Antibody Fv mutations against Bacillus MutT

The target is the DNA mismatch repair protein MutT from Bacillus.

Target sequence: MGYIEDMRQLVGNRPLILVGAHVIIINEKNELLLQLRSEKNIWCIPGGALECGESLEETAKREIYEETGLITEDLQFFHMFSGTDFFSIYPNGDQVYGVMAVYVCHHFHGSLQVDKQESKDLRFYSFDTLPETLAPQHKLILPLINGLTINKGCPAD

Starting Fv, numbered sequentially along each chain: VH: EVQLVESGGGLVQPGGSLRLSCAASGFIFSVYSFHWVRQAPGKGLEWVAYISVRRGETDYADSVKGRFTISADTSKNTAYLQMNSLRAEDTAVYYCARESRRRGFDYHRKIAYWGQGTLVTVSS VL: DIQMTQSPSSLSASVGDRVTITCRASQDILSFFAWYQQKPGKAPKLLIYSATSLQSGVPSRFSGSGSGTDFTLTISSLQPEDFATYYCQQNFGGRMTFGQGTKVEIK

Predicted starting complex, target first:
């Protein structure tokens, strides 16, 4: 069992401050990887929760491997999110103030593996055609994500 | 696709030993947890043992603790249940089941993938 | 260990009936709780996880409710294929326990 399970057994539904790492994986076509969650039909940036004893980079690499089968290299820290926009109440009543570390990864290898229990789909999307059903907290990243592709193919000012 | 195939069941005398295998395919074996659940003829489900392959953690029901050992071999994508000092009350169909891995902050424990079961009969 | 007590042990109902099965935990288990369906000669099938969440591929006539110590499985309109035994399960902590089962028979 992991840290979150242990804490929930001790504190129930009370608010927890939890830290996670997510990775914007960008392929050679400048598309980002999204994951369609089975339970909610919501596209998400892949990632997950920090475990005791891990660095955020270690969490990022582990969660991407576990979620997608991809092995990531050269993770670059991009942004940190926190505050009331990252508060959630889950269906079981659990309350979380999330701290979300976001990394960018341009170098990865391996083949996508979809566990149909957890994901309906894993797909690369163009930044111009992101799905409407993107997770609300991940939508807050959209203005910053678009900056990753601004001026592609054009000279700088 | 995800498959779990149990084998190694059979007839054994009281006090004997048997090893069950759960061969897994269609997923990354090392990132999941596995359970053995048994069902005596005409009876309900009884949880037996658990292993987290990733974390190396194990636990056992009191009824089998000290007699049964759960293990995994990642090179063969197989979980095992070594059953020693078998008793008549260990007679059951033994199911292997895979627990979903934890994801995000919204924790869920799901045991959705089950094998077909293998019968163990302990009789003199 | 946490004991799970199901009620009733068996019931008979007609197609179209609303069926309710209850399960009580011997201690507060929050929402660390699941419902399973099992047909003769088959492995258990997950219906509901985390007390209220419907597993993918399970018909919407199945629903779960409750938290803490008292949990309910509801079948809103019983179908012929719902003849089975239903088990509750706690997964609070590392050790799991199942209820004794509820056999549902179609009249």
């Amino acid at each position: 069992m992991g840290y979150i399970e242990d804490m929930r057994q001790l504190v129930g539904n009370r608010p927890l401050i939890l830290v996670g790492a997510h990775v914007i994986i960008i392929n050679e076509k400048n598309e980002l990887l999204l994951q369609l969650r089975s339970e909610k039909n919501i596209w998400c940036i892949p990632g997950g929760a920090l475990e005791c004893g891990e660095s955020l980079e270690e969490t990022a690499k582990r969660e991407i491997y576990e979620e997608t089968g991809l092995i990531t290299e050269d993770l670059q820290f991009f942004h940190m999110f926190s505050g009331t926009d990252f508060f959630s109440i889950y269906p079981n009543g659990d309350q979380v103030y999330g701290v979300m570390a976001v990394y960018v990864c341009h170098h990865f290898h391996g083949s996508l593996q979809v566990d149909k229990q957890e994901s309906k789909d894993l797909r690369f999307y163009s930044f111009d055609t992101l799905p409407e059903t993107l997770a609300p907290q991940h939508k807050l990243i959209l203005p910053l994500i678009n900056g990753l592709t601004i001026n592609k193919g054009c000279p700088a000012d | 696709e995800v498959q779990l195939v149990e084998s190694g069941g059979g007839l054994v005398q009281p006090g004997g030993s048997l090893r069950l295998s759960c061969a897994a395919s269609g997923f990354i074996f090392s990132v999941y947890s596995f359970h053995w659940v048994r069902q005596a003829p005409g009876k309900g489900l009884e949880w037996v043992a658990y292993i987290s392959v990733r974390r190396g953690e194990t636990d056992y029901a009191d009824s089998v603790k000290g007699r049964f050992t759960i293990s995994a071999d990642t090179s063969k994508n197989t979980a095992y249940l070594q059953m020693n000092s078998l008793r008549a009350e260990d007679t059951a169909v033994y199911y292997c089941a895979r627990e979903s891995r934890r994801r995000g902050f919204d924790y869920h424990r799901k045991i959705a993938y089950w094998g077909q079961g293998t019968l163990v009969t302990v009789s003199s | 260990d946490i004991q799970m007590t199901q009620s009733p042990s068996s019931l008979s109902a007609s197609v179209g009936d609303r069926v309710t099965i209850t399960c009580r935990a011997s201690q507060d288990i929050l929402s660390f709780f699941a419902w399973y369906q099992q047909k003769p000669g088959k492995a258990p099938k997950l219906l509901i996880y985390s007390a209220t969440s419907l597993q993918s591929g399970v018909p919407s006539r199945f629903s779960g409710s409750g938290s803490g110590t008292d949990f309910t499985l509801t079948i809103s309109s019983l179908q012929p294929e719902d003849f089975a035994t239903y088990y509750c399960q706690q997964n609070f902590g590392g050790r799991m326990t199942f209820g004794q089962g509820t056999k549902v028979e179609i009249k």

All structures and outcomes here were predicted computationally, and none was checked by experiment.

The first design combined heavy-chain D106L/Y107Q/K110L in CDR-H3. D106 had rested on target Y90, Y107 had hydrogen-bonded to target E5, and K110 had formed a salt bridge with target E39. Our calculations indicated that the set was neutral toward complex formation, so the starting design stayed. L106 still lay against target Y90, Q107 touched target I4, and L110 had no steady partner. The lost polar contacts may have been dispensable, or offset by new ones around target Q117 and E118.

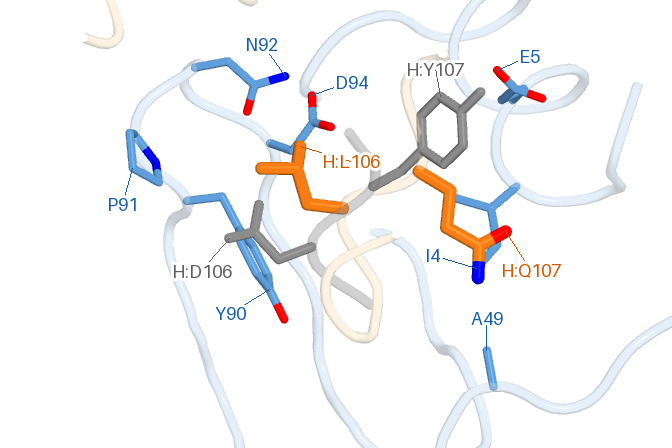
Heavy-chain Y107Q/D106L near target I4, E5 and Y90, with old side chains gray, new ones orange and target residues blue. In every panel, a dashed line is a polar contact in that particular model; the text goes by what most predictions agree on, which may be fewer bonds.

Heavy-chain V31T changed a CDR-H1 valine that leaned on target E66. It was predicted to be neutral for binding and was set aside. Threonine touched both Y65 and E66 on that target helix, and its similar shape probably explains why little changed.

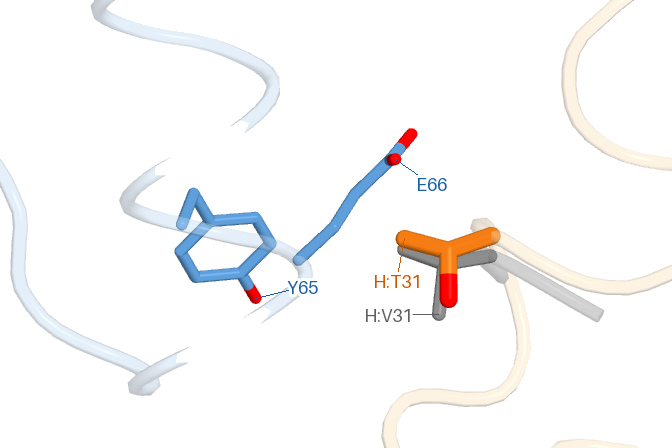
Heavy-chain V31T beside target Y65 and E66.

Next came heavy-chain G104P/D106E with light-chain Y49N. G104 had grazed target I4, G48 and A49, D106 had contacted target Y90, and framework Y49 had brushed target E39. After these mutations, the binder was predicted to bind far more loosely, and they were dropped. No reliable pose emerged. Proline restricts the backbone and removes its amide hydrogen, which could have distorted CDR-H3, though it was not tested alone.

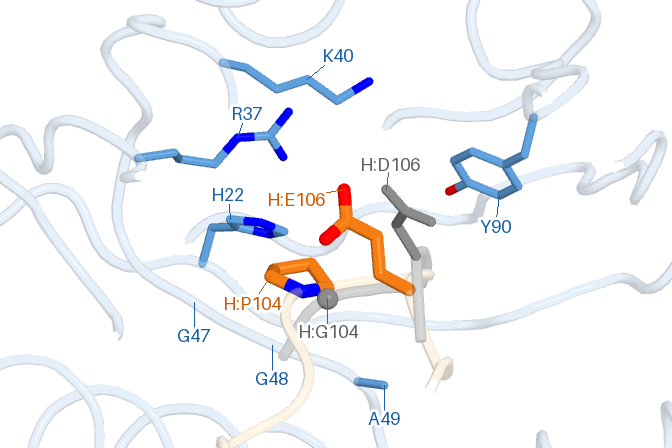
Heavy-chain G104P/D106E near target G47, G48, A49 and Y90.

Heavy-chain R54Q/R55E/K110S replaced three basic residues. In CDR-H2, R54 had paired with target E51 and E66, close to target R62, and R55 with target E51. K110 had paired with target E39. Calculations indicated that the set strongly disfavored complex formation, and it was discarded. The complex could not be modelled with confidence. Removing positive charge and adding a glutamate opposite an acidic surface was a plausible cause.

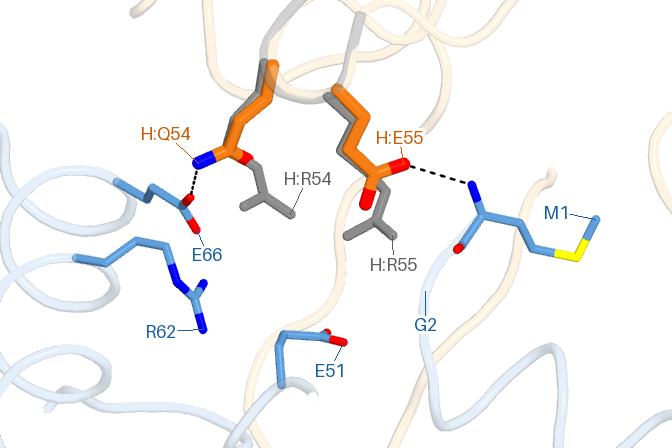
Heavy-chain R54Q/R55E near target E51, R62 and E66.

Heavy-chain V31T returned in V31T/S100A/R101K. V31 had touched target E66, S100 had skimmed target Q117 and E118, and R101 had formed salt bridges with target E63, E66 and E67. The combination was predicted to be favorable for binding and became the best design so far. K101 kept the bridges to target E66 and E67 and lay against target E118, which also gained bonds from heavy-chain R98 and Y113. T31 again reached target Y65, while A100 made little contact. Since V31T alone had been neutral, the CDR-H3 pair probably mattered, perhaps by settling the loop against target E118.

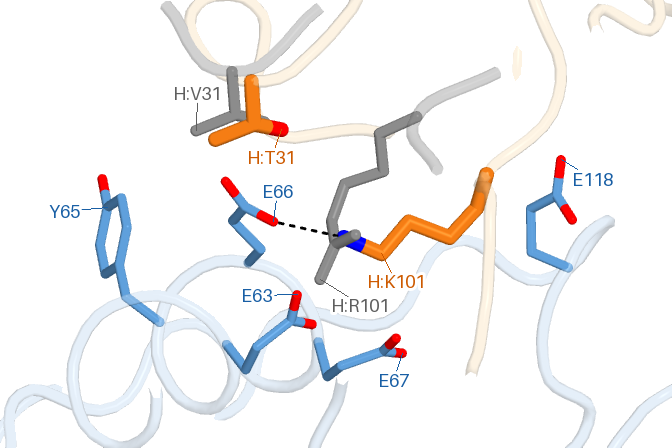
Heavy-chain R101K/V31T with target Y65, E66, E67 and E118.

On that background, heavy-chain F27R was combined with light-chain S50T/G93N. F27 had only brushed target D115, S50 had hydrogen-bonded to target N92, and G93 had grazed target M1 and Q9. The binder was expected to bind as before, so these were not kept. R27 bonded to the backbone of target E66 and touched target Q113, T50 rested on target N92, and N93 stayed peripheral. Heavy-chain Y32 lost its bond to target D115, so gains and losses may have cancelled.

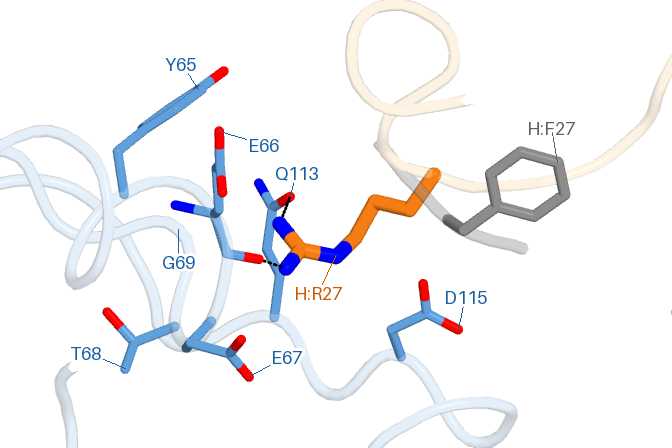
Heavy-chain F27R near target E66, Q113 and D115.

Another design paired heavy-chain F105Y/Y107F with light-chain F92P. F105 had sat against the target strands at L18, V19, G20, A49, V96 and G98. Y107 had contacted target I4, E5 and R8 and hydrogen-bonded to target N92 and D94, while F92 had touched target Q9. Calculations indicated that the set heavily disfavored complex formation, and it was rejected. There was no trustworthy pose to inspect. A hydroxyl at heavy-chain 105 may have suited its largely nonpolar surroundings poorly, but the other mutations could also have been responsible.

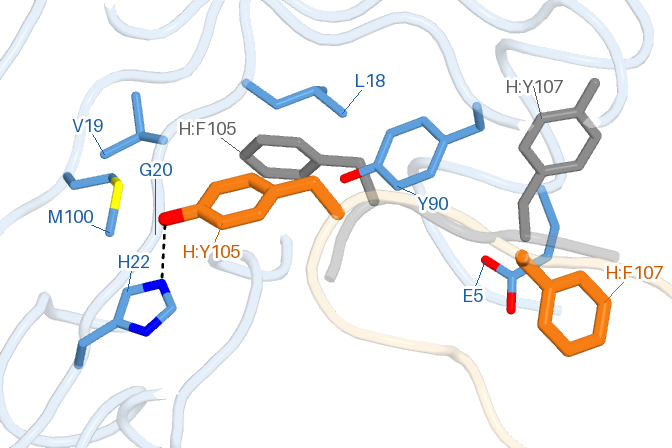
Heavy-chain F105Y/Y107F near target E5, L18, V19, G20 and Y90.

Heavy-chain G104M/R109W was tried with light-chain G93I. G104 had lightly touched target A49, R109 had lain against target E5, and G93 had sat at the fringe by target M1 and Q9. The set was predicted to be unfavorable for binding and was dropped. M104 reached the target strands around L18, G20 and V99, but W109 hardly met target E5, and I93 added nothing. The methionine's extra packing apparently did not make up for losses such as the positive charge near target E5.

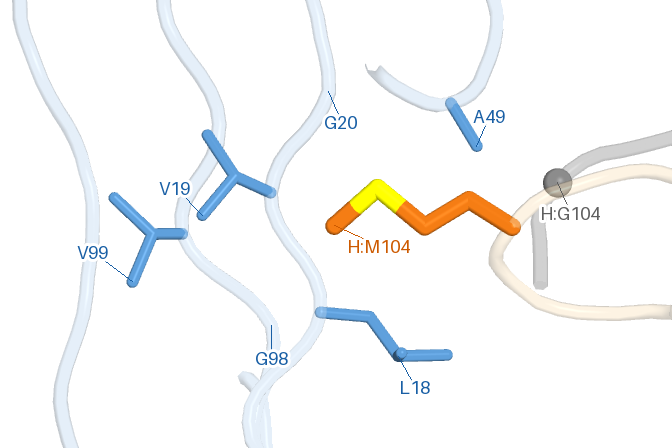
Heavy-chain G104M against target L18, V19, G20, A49, G98 and V99.

Heavy-chain H108T/R109H came with light-chain L30F. H108 had skimmed target N92 and D94, R109 had contacted target E5, and L30 had rested on target Q9. After these mutations, the binder was predicted to bind more loosely, so they were left behind. T108 had no steady contact, H109 hydrogen-bonded to target E5, and F30 lay on target V11 and G12. Heavy-chain Y107 also lost its contacts with target R8 and D94. Mostly uncharged histidine may have been a poorer partner than arginine for target E5.

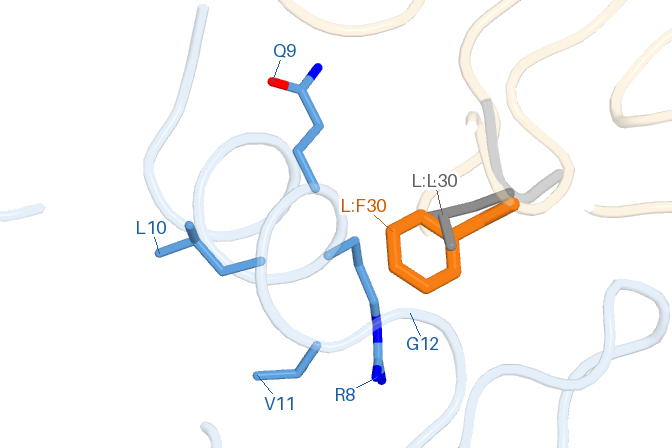
Light-chain L30F near target Q9, V11 and G12.

In heavy-chain A100G/G104R/Y113K, the old A100 and G104 had only grazed target E118 and A49, respectively, whereas Y113 had packed against target Q117 and bonded to target E118. Calculations indicated that the set strongly disfavored complex formation, and it was not kept. G100 remained marginal, K113 retained only target Q117, and R104 lay on target H22 close to target R37. Repulsion between the arginines and the lost tyrosine bond were both plausible causes.

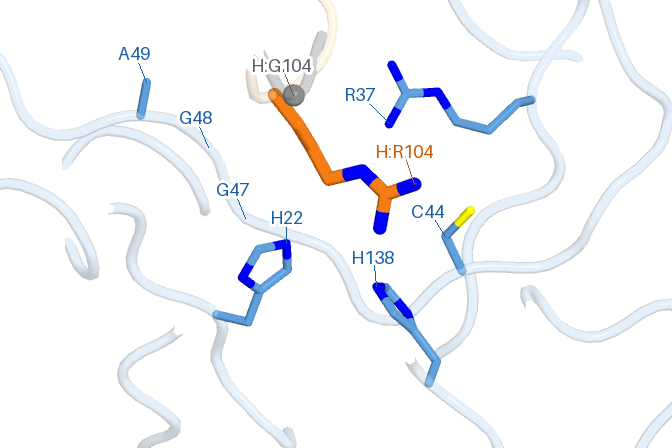
Heavy-chain G104R near target H22 and R37.

Heavy-chain I28T, on its own, altered a CDR-H1 isoleucine that lay against target Y65. It was predicted to be unfavorable for binding and was discarded. T28 held no steady contact, heavy-chain T31 also lost target Y65, and heavy-chain R55 lost its bridge to target E51. The larger, nonpolar isoleucine probably helped seat this side of the antibody on the target helix.

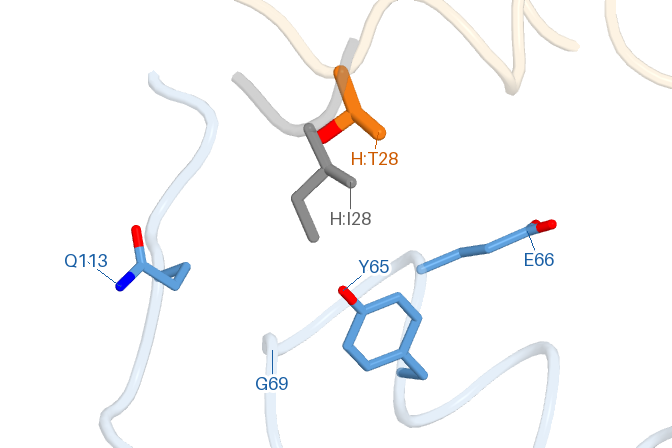
Heavy-chain I28T near target Y65 and Q113.

Light-chain T52V changed a CDR-L2 threonine that just reached target P91 and N92. After this mutation, the binder was predicted to bind tighter, and it became the best design so far. V52 packed against both of those loop residues. Swapping a hydroxyl for a methyl kept the shape while presumably offering a better surface to the proline ring.

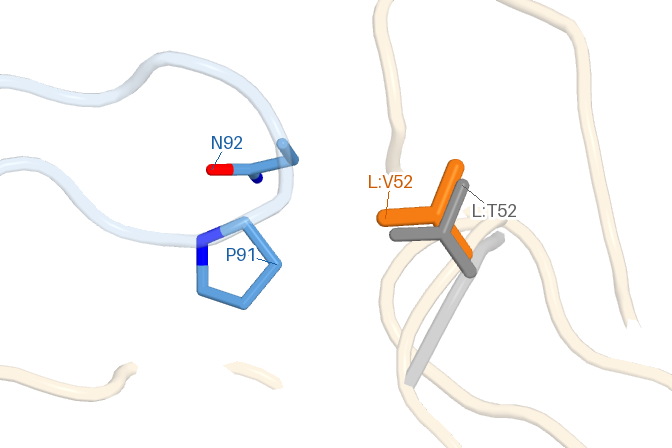
Light-chain T52V beside target P91 and N92.

Heavy-chain K101R/R109P was then combined with light-chain F32Y. K101 had bridged to target E63, E66 and E67, R109 had paired with target E5, and F32 had lain across target E5, R8 and Q9. Calculations indicated that the set greatly disfavored complex formation, and it was dropped. R101 retained only the bridge to target E66, P109 scarcely touched target E5, and Y32 kept only target R8. Heavy-chain F105 and Y107 also lost target I4, suggesting a weakened grip on the target's first helix, possibly because proline reshaped CDR-H3.

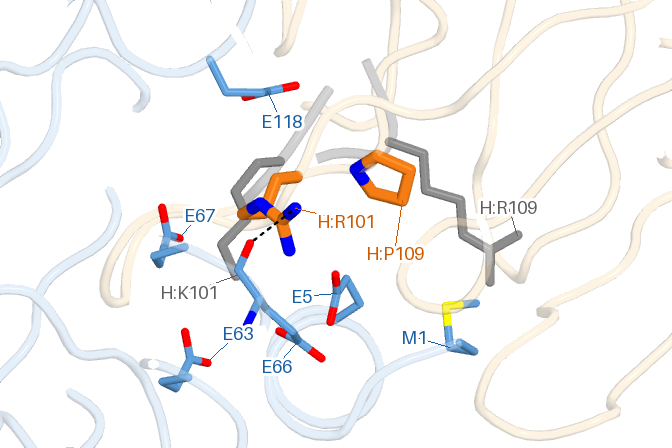
Heavy-chain K101R/R109P with target E5, E63, E66 and E67.

The next design joined heavy-chain Y32R/R55K with light-chain F92Y. Y32 had hydrogen-bonded to target D115, R55 by now only grazed target M1 and E51, and F92 had rested on target Q9. The set was predicted to be favorable for binding and became the best design so far. R32 formed salt bridges with target D115 and E118, K55 paired with target E51, and Y92 stayed on target Q9. Heavy-chain G104 also gained a backbone bond with target G47. Better charge pairing was a reasonable explanation, though no mutation was isolated.

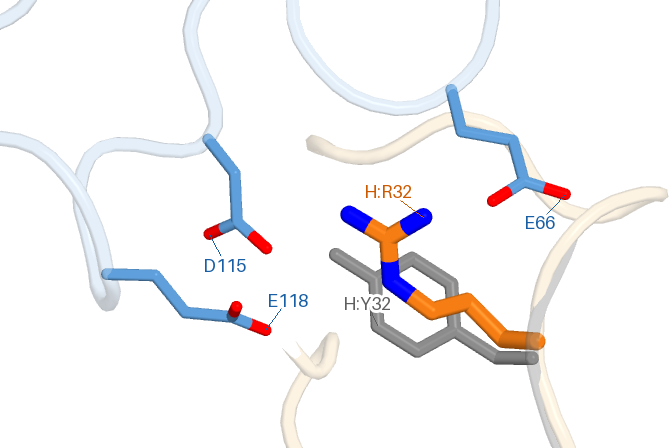
Heavy-chain Y32R near target D115 and E118.

Heavy-chain R32K/G104Q with light-chain Y92Q followed. R32 had bridged to target D115 and E118, G104 had made backbone bonds with target G47 and A49, and Y92 had touched target Q9. The binder was expected to bind as before, and the set was not adopted. K32 lost the bridges, while Q92 kept target Q9. Q104 bonded to the backbone of target L18 and V99 and packed among the nearby strands, perhaps compensating. The model thus had room for a neutral, polar side chain at heavy-chain 104.

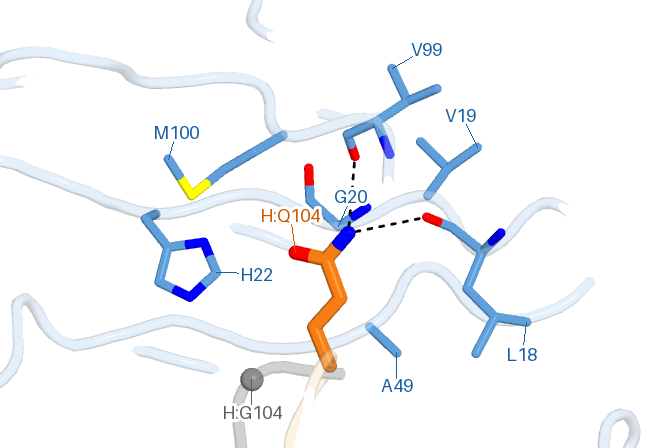
Heavy-chain G104Q among target L18, G20, H22, A49 and V99.

Heavy-chain I28Y/R32L/F105L replaced the isoleucine on target Y65 and Q113, the arginine paired with target D115 and E118, and the phenylalanine on target L18, V19, G20, G98 and M100. Calculations indicated that the set strongly disfavored complex formation, and it was rejected. Y28 touched target E66 instead, L32 had no steady partner, and L105 reached only target L18 and A49. Leucine probably filled the phenylalanine's site poorly, but all three positions lost contacts.

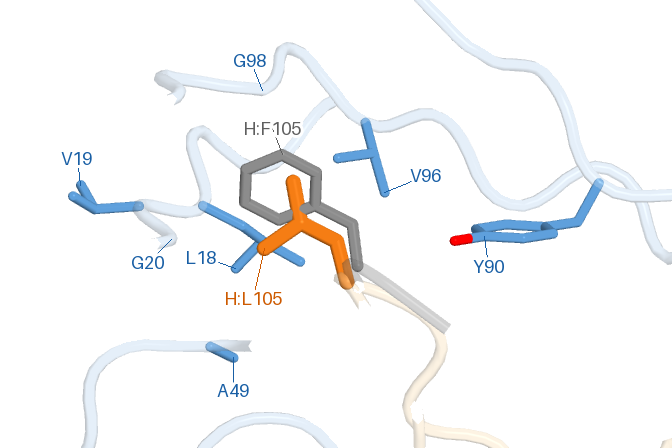
Heavy-chain F105L near target L18, G20, A49 and G98.

Heavy-chain Y107Q was tested alone. The tyrosine had contacted target I4, R8, L18, Y90 and D94, with hydrogen bonds to R8 and D94. The mutation was predicted to be neutral for binding and was not kept. Q107 touched only target I4, while heavy-chain K101 and R103 gained bridges to target E67. Those may have compensated, or the tyrosine contributed less than its contacts suggested.

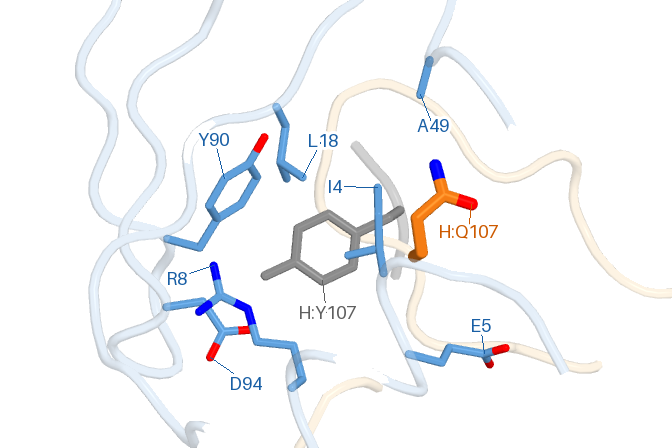
Heavy-chain Y107Q near target I4, R8, Y90 and D94.

The overall best design carried heavy-chain V31T/Y32R/R55K/S100A/R101K and light-chain T52V/F92Y. It had a confidently modelled interface and was predicted to bind far better than the starting design.

Its sequence: VH: EVQLVESGGGLVQPGGSLRLSCAASGFIFSTRSFHWVRQAPGKGLEWVAYISVRKGETDYADSVKGRFTISADTSKNTAYLQMNSLRAEDTAVYYCAREAKRRGFDYHRKIAYWGQGTLVTVSS VL: DIQMTQSPSSLSASVGDRVTITCRASQDILSFFAWYQQKPGKAPKLLIYSAVSLQSGVPSRFSGSGSGTDFTLTISSLQPEDFATYYCQQNYGGRMTFGQGTKVEIK

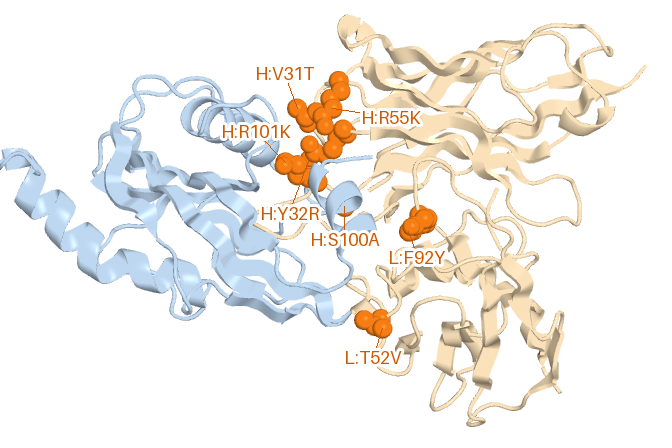
The final complex, with the target pale blue, the binder pale orange and side chains that differ from the start as orange spheres.

The predictions favored basic side chains facing this target's acidic patches: heavy-chain R54 and K55 at target E51, K101 at target E63 and E66, R32 and R98 at target D115 and E118, and R102 at target E5. They also favored nonpolar packing by heavy-chain F105 on the target strands around L18 and G20, heavy-chain I28 on target Y65, and light-chain V52 on target P91. Only the last two were supported by single mutations. Heavy-chain 107 accepted glutamine, and heavy-chain 104 accepted it in combination.

The predictions argued against a small polar residue at heavy-chain 28. With less certainty, because the mutations came in groups, they also argued against replacing heavy-chain F105 or R109, stripping positive charge from CDR-H2, putting arginine at heavy-chain 104 beside target R37, or introducing proline into CDR-H3 or CDR-L3.